# Mutations in a nanobody against the roqA carrier domain

The target was the carrier domain of nonribosomal peptide synthase roqA from Penicillium rubens.

Target sequence: KPTTEQERFVRASFATALSLNEEAIGMDDSFFALGGDSITAMRVLTLCRRRNMAISMQEFLSKNTVTLFCKHVILIQ

Starting nanobody, numbered sequentially along the chain: EVQLVESGGGLVQAGESLRLSCAASGSIANAQQVGWYRQPPGKQREGVAAILIGGVLFYAESVKGRFAISKANAKNTVYLQMNSLRPEDTAVYYCKVVRGFTSYWGQGTQVTVSS

This is the structural model for those sequences.
């Protein structure tokens, strides 16, 4: 379960991009195993950048769970 | 505008192998993604394997070490080699290609693994 504001927002972003209920998104579920692809991945990156959370597509491809995303995201000012 | 036709599905026993093929009507050499998704009975479609941007490989944890994705650009074909099949691999398998901002799907091929 998410424990931080960042984790809650990233989980919500996965859900929005995948058109799934947030409760269907486990913290350690791979974005691509949930049905994601490179188009929906770009949407996650775009949504998260609006909250000053940046990660490259290449990094997201390997850090593709909510937990891993949050551990590797860069906060930009 | 890209048509995808899957083949190679069927009924097999647990432990056996199958190779799926996905023939594309257009070039896949410059696709941003080629991949395989599956929909198990009564469940949502899930990602199985993909060749992503930069040649990065994705495999679902449940298939790592057993499945191998490849593509033959000269034949416009994507493959999924499925070894050591288990009953839980039973699903309709779909080929997907992403080019530009558009994804294309095949019609699906049934894989059934009996114990």
């Amino acid at each position: 379960k998410p424990t931080t504001e960042q984790e809650r927002f990233v989980r919500a972003s996965f859900a929005t991009a995948l058109s799934l209920n947030e409760e269907a998104i486990g913290m350690d579920d791979s974005f691509f195993a949930l049905g994601g692809d490179s188009i929906t991945a770009m949407r996650v990156l775009t949504l998260c950048r609006r909250r000053n959370m940046a990660i490259s597509m290449q990094e997201f491809l390997s850090k593709n769970t909510v937990t891993l995303f949050c551990k590797h995201v860069i906060l930009i000012q | 505008e890209v048509q995808l036709v899957e083949s190679g599905g069927g009924l097999v026993q647990a432990g056996e192998s199958l190779r799926l093929s996905c023939a594309a009507s257009g070039s896949i050499a410059n696709a941003q993604q080629v991949g395989w998704y599956r929909q198990p009975p009564g469940k949502q479609r899930e990602g199985v394997a993909a060749i992503l941007i930069g040649g990065v490989l994705f495999y679902a944890e449940s298939v790592k070490g057993r499945f191998a994705i490849s593509k033959a650009n000269a034949k416009n074909t994507v493959y999924l080699q499925m070894n050591s099949l288990r009953p839980e691999d039973t699903a309709v398998y779909y080929c997907k290609v992403v080019r530009g901002f558009t994804s294309y799907w095949g019609q699906g091929t049934q894989v059934t693994v009996s114990s």

All structures and mutation effects described here came from computational prediction, and none was measured.

## Leucine 57 to isoleucine

Changing leucine 57 to isoleucine left the binder's predicted hold neither tighter nor looser. Neither isomer made steady target contact from this CDR2 position, so moving the branch point probably mattered little. The starting design remained the incumbent, the best so far.

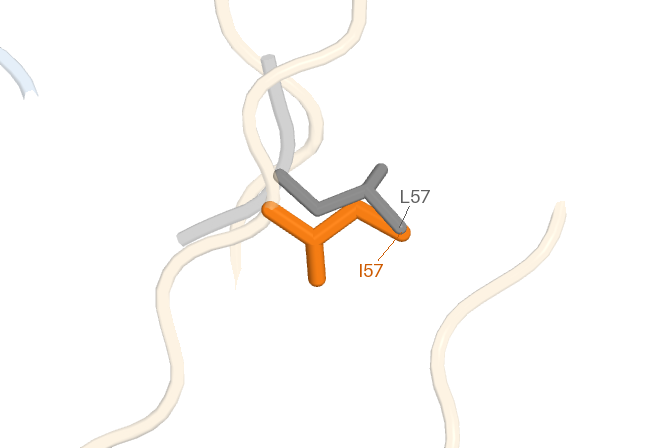
Leucine 57 to isoleucine, old side chain gray and new orange, with no target residue (otherwise blue) close enough to draw. Throughout, dashed lines are the polar contacts of just the one model drawn; the discussion ignores those that don't recur across predictions.

## Phenylalanine 58 to proline, phenylalanine 101 to tyrosine

Against the incumbent, the mutant with proline 58 and tyrosine 101 ranked lower for predicted binding. In CDR2, Phe58 had rested on target Phe32 and Ala33, whereas proline only grazed the surface. Other binder residues took up contact with target Phe32, but Leu52 left it, and binder Gln33 lost a hydrogen bond to target Ser38. Either ring at CDR3 position 101 merely brushed target Ile39, making proline the likelier cause.

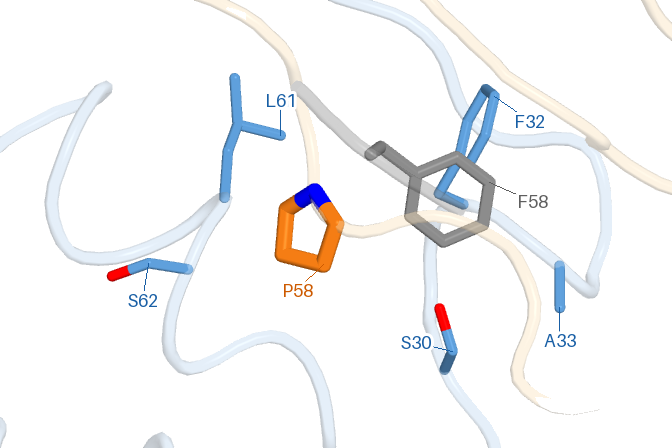
Phenylalanine 58 to proline, beside target Phe32, Ala33, Leu61 and Ser62.

## Phenylalanine 58 to tyrosine, threonine 102 to leucine

Introducing tyrosine 58 and leucine 102 brought a loss of predicted affinity. The mutant could not be placed confidently on the target. Binder Thr102 had only skimmed target Ile39, while Phe58 had lain against target Phe32 and Ala33. A hydroxyl may suit that nonpolar patch poorly, though neither mutation was tested alone.

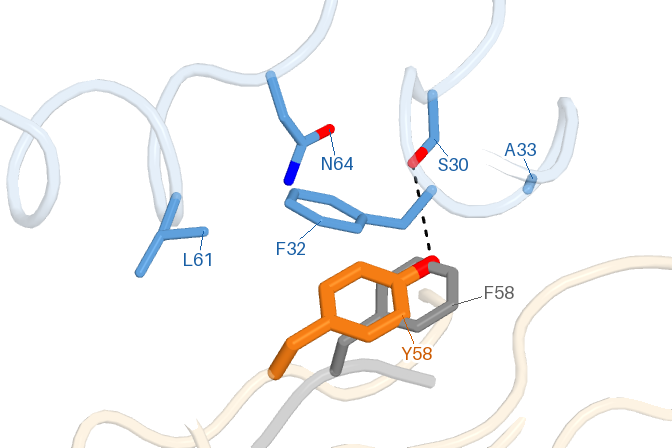
Phenylalanine 58 to tyrosine, with target Ser30, Phe32, Ala33, Leu61 and Asn64.

## Glycine 100 to aspartate, phenylalanine 101 to tryptophan

Changing glycine 100 to aspartate and phenylalanine 101 to tryptophan tightened the modelled hold. Where binder Phe101 had hardly reached target Ile39, Trp101 lay across Ser38, Ile39 and Met42, suggesting that the larger indole better spanned this target helix. Binder Gln32 gained a backbone hydrogen bond to target Ser38, while position 100 made no steady contact before or after. Both mutations were carried forward.

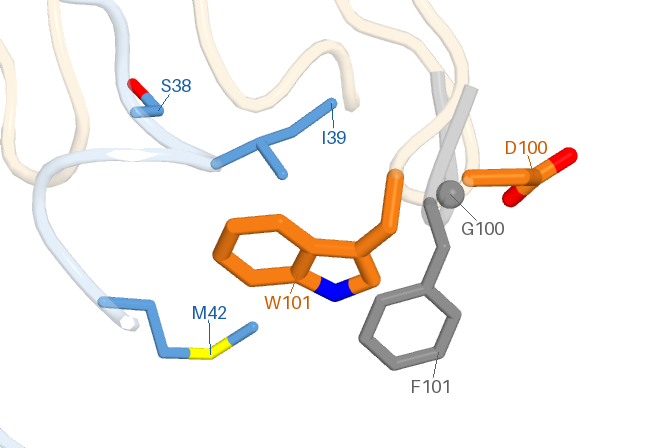
Glycine 100 to aspartate and phenylalanine 101 to tryptophan, with target Ser38, Ile39 and Met42.

## Phenylalanine 58 to tryptophan, tryptophan 101 to glycine

Compared with the new incumbent, the mutant with tryptophan 58 and glycine 101 ranked far lower for predicted binding. No reliable complex emerged. Glycine removed the ring that had covered target Ile39 and Met42, and tryptophan may have been too bulky beside target Phe32 and Ala33.

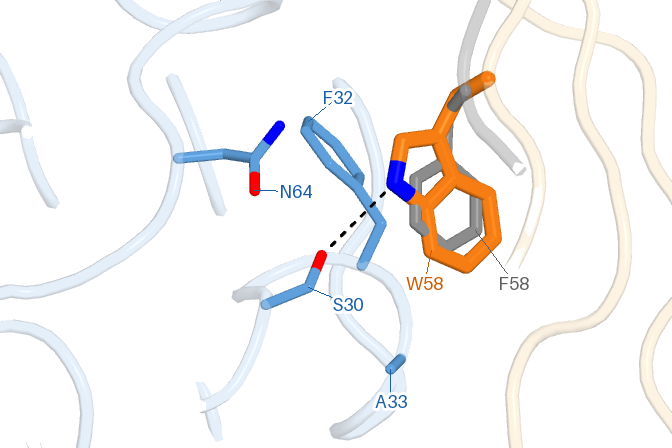
Phenylalanine 58 to tryptophan, near target Ser30, Phe32, Ala33 and Asn64.

## Glutamine 33 to tyrosine, isoleucine 53 to glutamine

Tyrosine 33 with glutamine 53 left predicted affinity about level. In CDR1, Tyr33 still leaned on target Asp37, but the hydrogen bonds from binder positions 32 and 33 to target Ser38 disappeared. New contacts may have compensated: binder Tyr37 hydrogen-bonded to the backbone of target Gly35, and binder Val98 met target Asp37. Position 53 stayed peripheral, and neither mutation was kept.

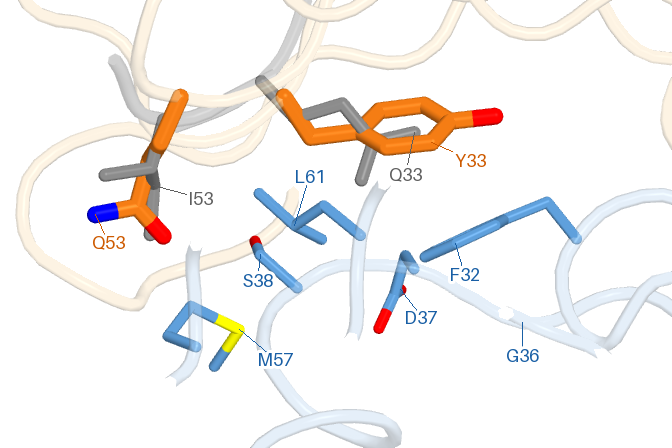
Glutamine 33 to tyrosine and isoleucine 53 to glutamine, with target Asp37, Ser38, Met57 and Leu61.

## Glutamine 33 to lysine, tryptophan 101 to tyrosine

Changing glutamine 33 to lysine and tryptophan 101 to tyrosine made the expected hold much looser. The binder's placement became uncertain. Although lysine could in principle pair with target Asp37, it may have sacrificed glutamine's hydrogen bonds to target Ser38, while tyrosine offered the helix less surface than tryptophan.

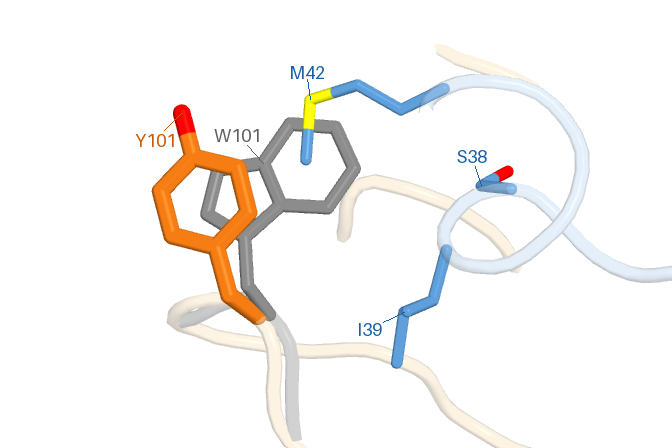
Tryptophan 101 to tyrosine, laid onto the earlier design's pose beside target Ser38, Ile39 and Met42.

## Leucine 52 to valine, isoleucine 53 to glutamine

The mutant with valine 52 and glutamine 53 ranked far below the incumbent for predicted binding. It gave no trustworthy arrangement to inspect. Binder Leu52 had bridged target Phe32 and Leu61, plausibly too long a reach for valine. Gln53 had been tolerated in another pairing, which pointed tentatively to position 52.

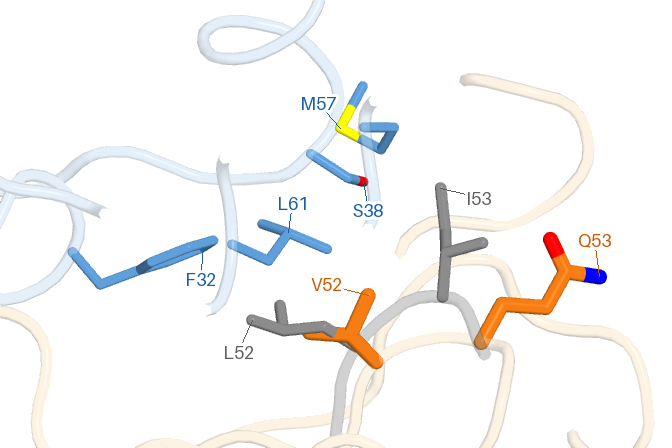
Leucine 52 to valine and isoleucine 53 to glutamine, with target Phe32, Ser38, Met57 and Leu61.

## Tryptophan 101 to phenylalanine

Reverting tryptophan 101 to phenylalanine reduced predicted affinity. The smaller ring retained target Met42 but no longer packed against Ser38 or Ile39. Because binder Asp100 stayed in place, this mutant isolated a contribution from tryptophan itself.

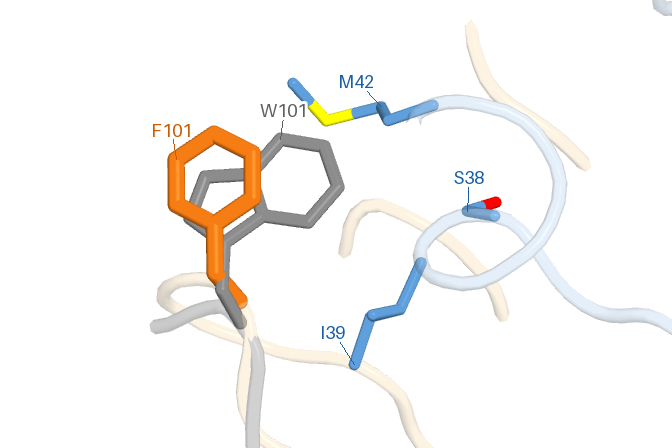
Tryptophan 101 to phenylalanine, beside target Ser38, Ile39 and Met42.

## Leucine 52 to valine, glycine 54 to asparagine

Changing leucine 52 to valine and glycine 54 to asparagine greatly loosened the computed hold. Binder Val52 reached target Leu61 but not Phe32, and binder Phe58 lost target Ala33. Binder Asn54 lacked even glycine's glancing contact with target Gln58. Both Val52 mutants thus fared badly, consistent with an underfilled hydrophobic patch, although losing glycine's flexibility could also have hurt.

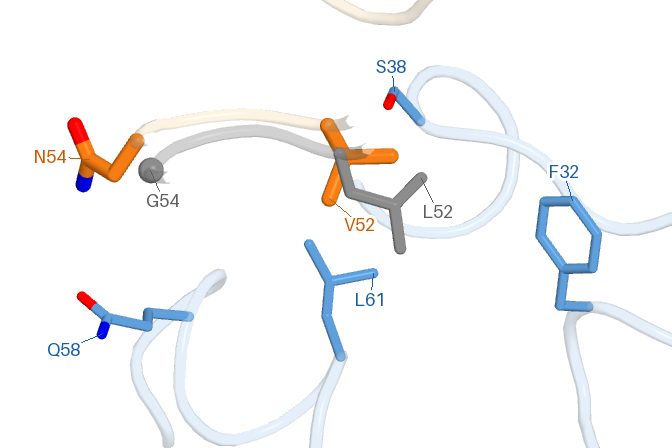
Leucine 52 to valine and glycine 54 to asparagine, with target Phe32, Ser38, Gln58 and Leu61.

## Lysine 96 to tyrosine, tryptophan 101 to tyrosine

Benchmarked against the incumbent, the mutant with tyrosines at 96 and 101 ranked far lower for predicted binding. In CDR3, Tyr96 replaced lysine's salt bridge to target Asp37 with a hydrogen bond, and Tyr101 kept only Met42 on the target helix. The backbone hydrogen bond between framework Gly47 and target Ala33 also vanished. These losses probably compounded one another.

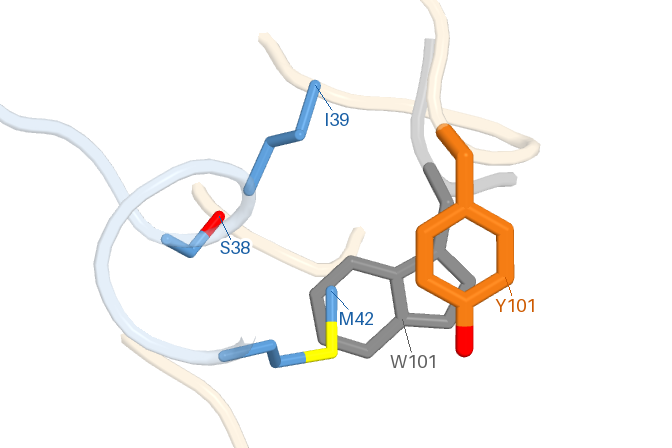
Tryptophan 101 to tyrosine, near target Ser38, Ile39 and Met42.

## Glutamine 33 to asparagine, tryptophan 101 to aspartate

Asparagine 33 with aspartate 101 produced a large loss of predicted affinity. The complex was too uncertain to assign contacts. The shorter amide may have fallen short of target Ser38, and aspartate would have put a charge beside the target's hydrophobic Ile39 and Met42.

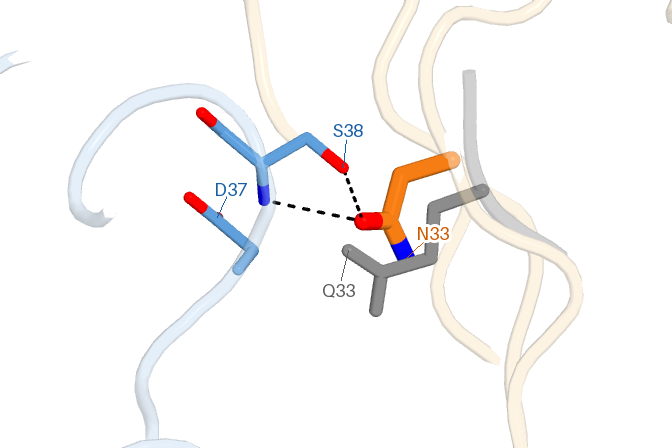
Glutamine 33 to asparagine, beside target Asp37 and Ser38.

## Valine 56 to tyrosine

Changing valine 56 to tyrosine left the predicted hold much the same. This CDR2 position kept its contact with target Leu61, added a hydrogen bond to that residue's backbone and reached target Ser62. The contacts did not explain why no benefit followed, and the incumbent stood.

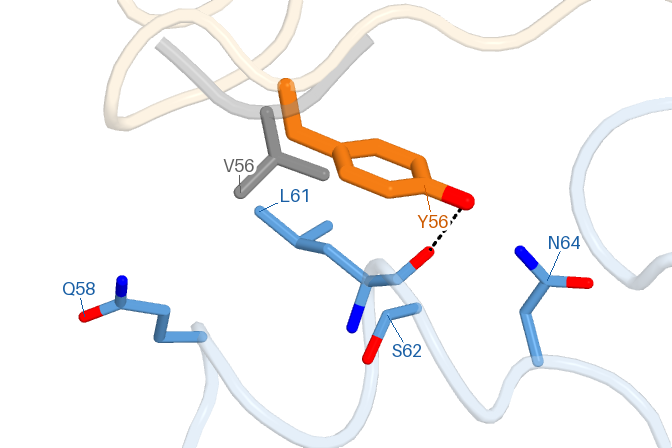
Valine 56 to tyrosine, with target Gln58, Leu61, Ser62 and Asn64.

## Isoleucine 53 to leucine, valine 56 to isoleucine

The mutant with leucine 53 and isoleucine 56 ranked above the incumbent for predicted binding. Binder Ile56, one carbon larger than valine, rested against target Gln58 as well as Leu61. Binder Leu53 remained marginal, grazing target Met57 and Leu61. Fuller packing at 56 was a plausible reason, but the mutations were not separated. Both were carried forward.

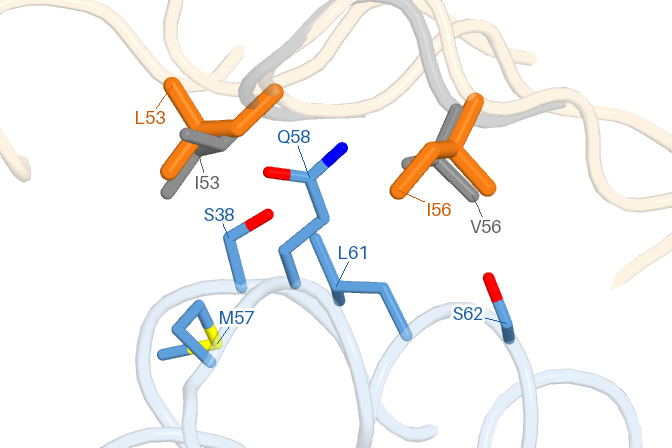
Isoleucine 53 to leucine and valine 56 to isoleucine, with target Met57, Gln58, Leu61 and Ser62.

## Glutamine 32 to asparagine, phenylalanine 58 to glutamine

With asparagine 32 and glutamine 58, predicted affinity fell sharply. No dependable binding geometry was found. Binder Gln32 had bonded to target Ser38 through its backbone, which asparagine could in principle also do. Replacing the ring against target Phe32 and Ala33 with a polar amide therefore seemed the greater liability.

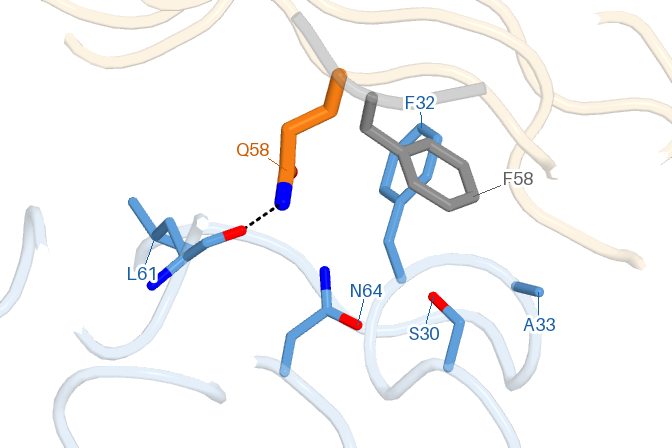
Phenylalanine 58 to glutamine, near target Ser30, Phe32, Ala33, Leu61 and Asn64.

## Lysine 96 to tyrosine

Changing lysine 96 to tyrosine alone loosened the modelled hold. Tyrosine again touched and hydrogen-bonded to target Asp37, and binder Gly47 again lost its backbone bond to target Ala33. A neutral hydroxyl apparently could not replace the charge pair, or the ring disturbed the binder's seating.

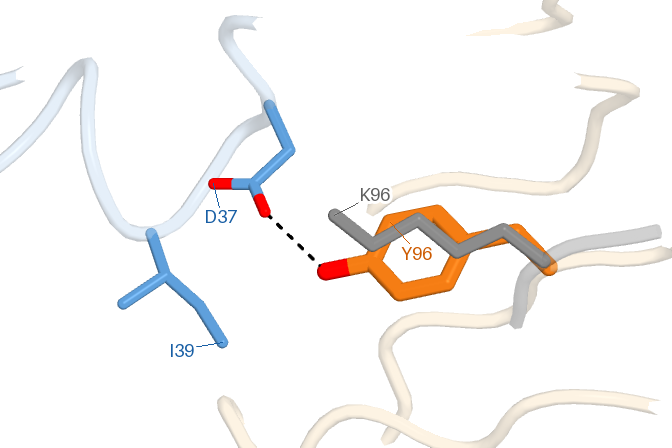
Lysine 96 to tyrosine, beside target Asp37 and Ile39.

## Leucine 52 to phenylalanine

Against the incumbent, the leucine 52 to phenylalanine mutant ranked higher for predicted binding. Its partners remained target Phe32 and Leu61, so no new contact explained the gain. The larger ring may have filled the space between them better, in keeping with the poor results of both valine mutants. The mutation was kept.

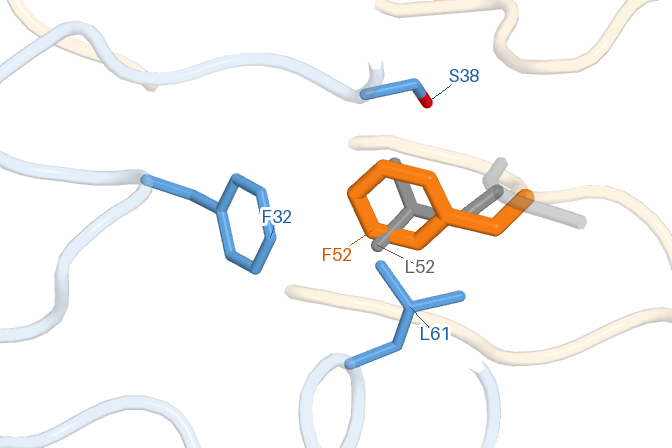
Leucine 52 to phenylalanine, with target Phe32, Ser38 and Leu61.

## The final design and the target's preferences

The best design carried Phe52, Leu53, Ile56, Asp100 and Trp101. It ranked far above the start for predicted binding, with a confidently modelled interface.

Final sequence: EVQLVESGGGLVQAGESLRLSCAASGSIANAQQVGWYRQPPGKQREGVAAIFLGGILFYAESVKGRFAISKANAKNTVYLQMNSLRPEDTAVYYCKVVRDWTSYWGQGTQVTVSS

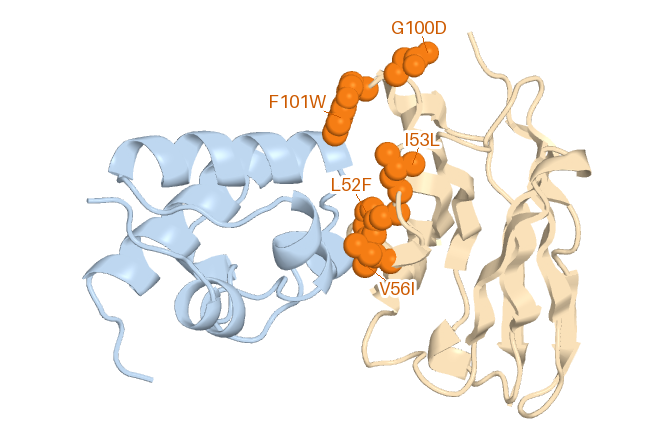
The final complex, target pale blue and binder pale orange, with side chains that differ from the start as orange spheres.

The predictions favored hydrophobic coverage of two target patches. Binder Trp101, alongside Val98, covered the helix bearing Ile39 and Met42. Binder Phe52, Ile56 and Phe58 covered the surface around target Phe32, Ala33 and Leu61.

Between these patches, the predictions favored a positive Lys96 opposite target Asp37. Binder Gln32, Gln33, Tyr37 and Gly47 supplied hydrogen bonds, although tyrosine was tolerated at 33 in one pairing. Binder positions 53, 56 and 57 also allowed some variation.

The clearest changes to avoid were shrinking Trp101 and trading Lys96 for neutral tyrosine. Valine at 52, lysine or asparagine at 33, and every replacement tried for Phe58 also accompanied weaker predicted binding, though always alongside a second mutation.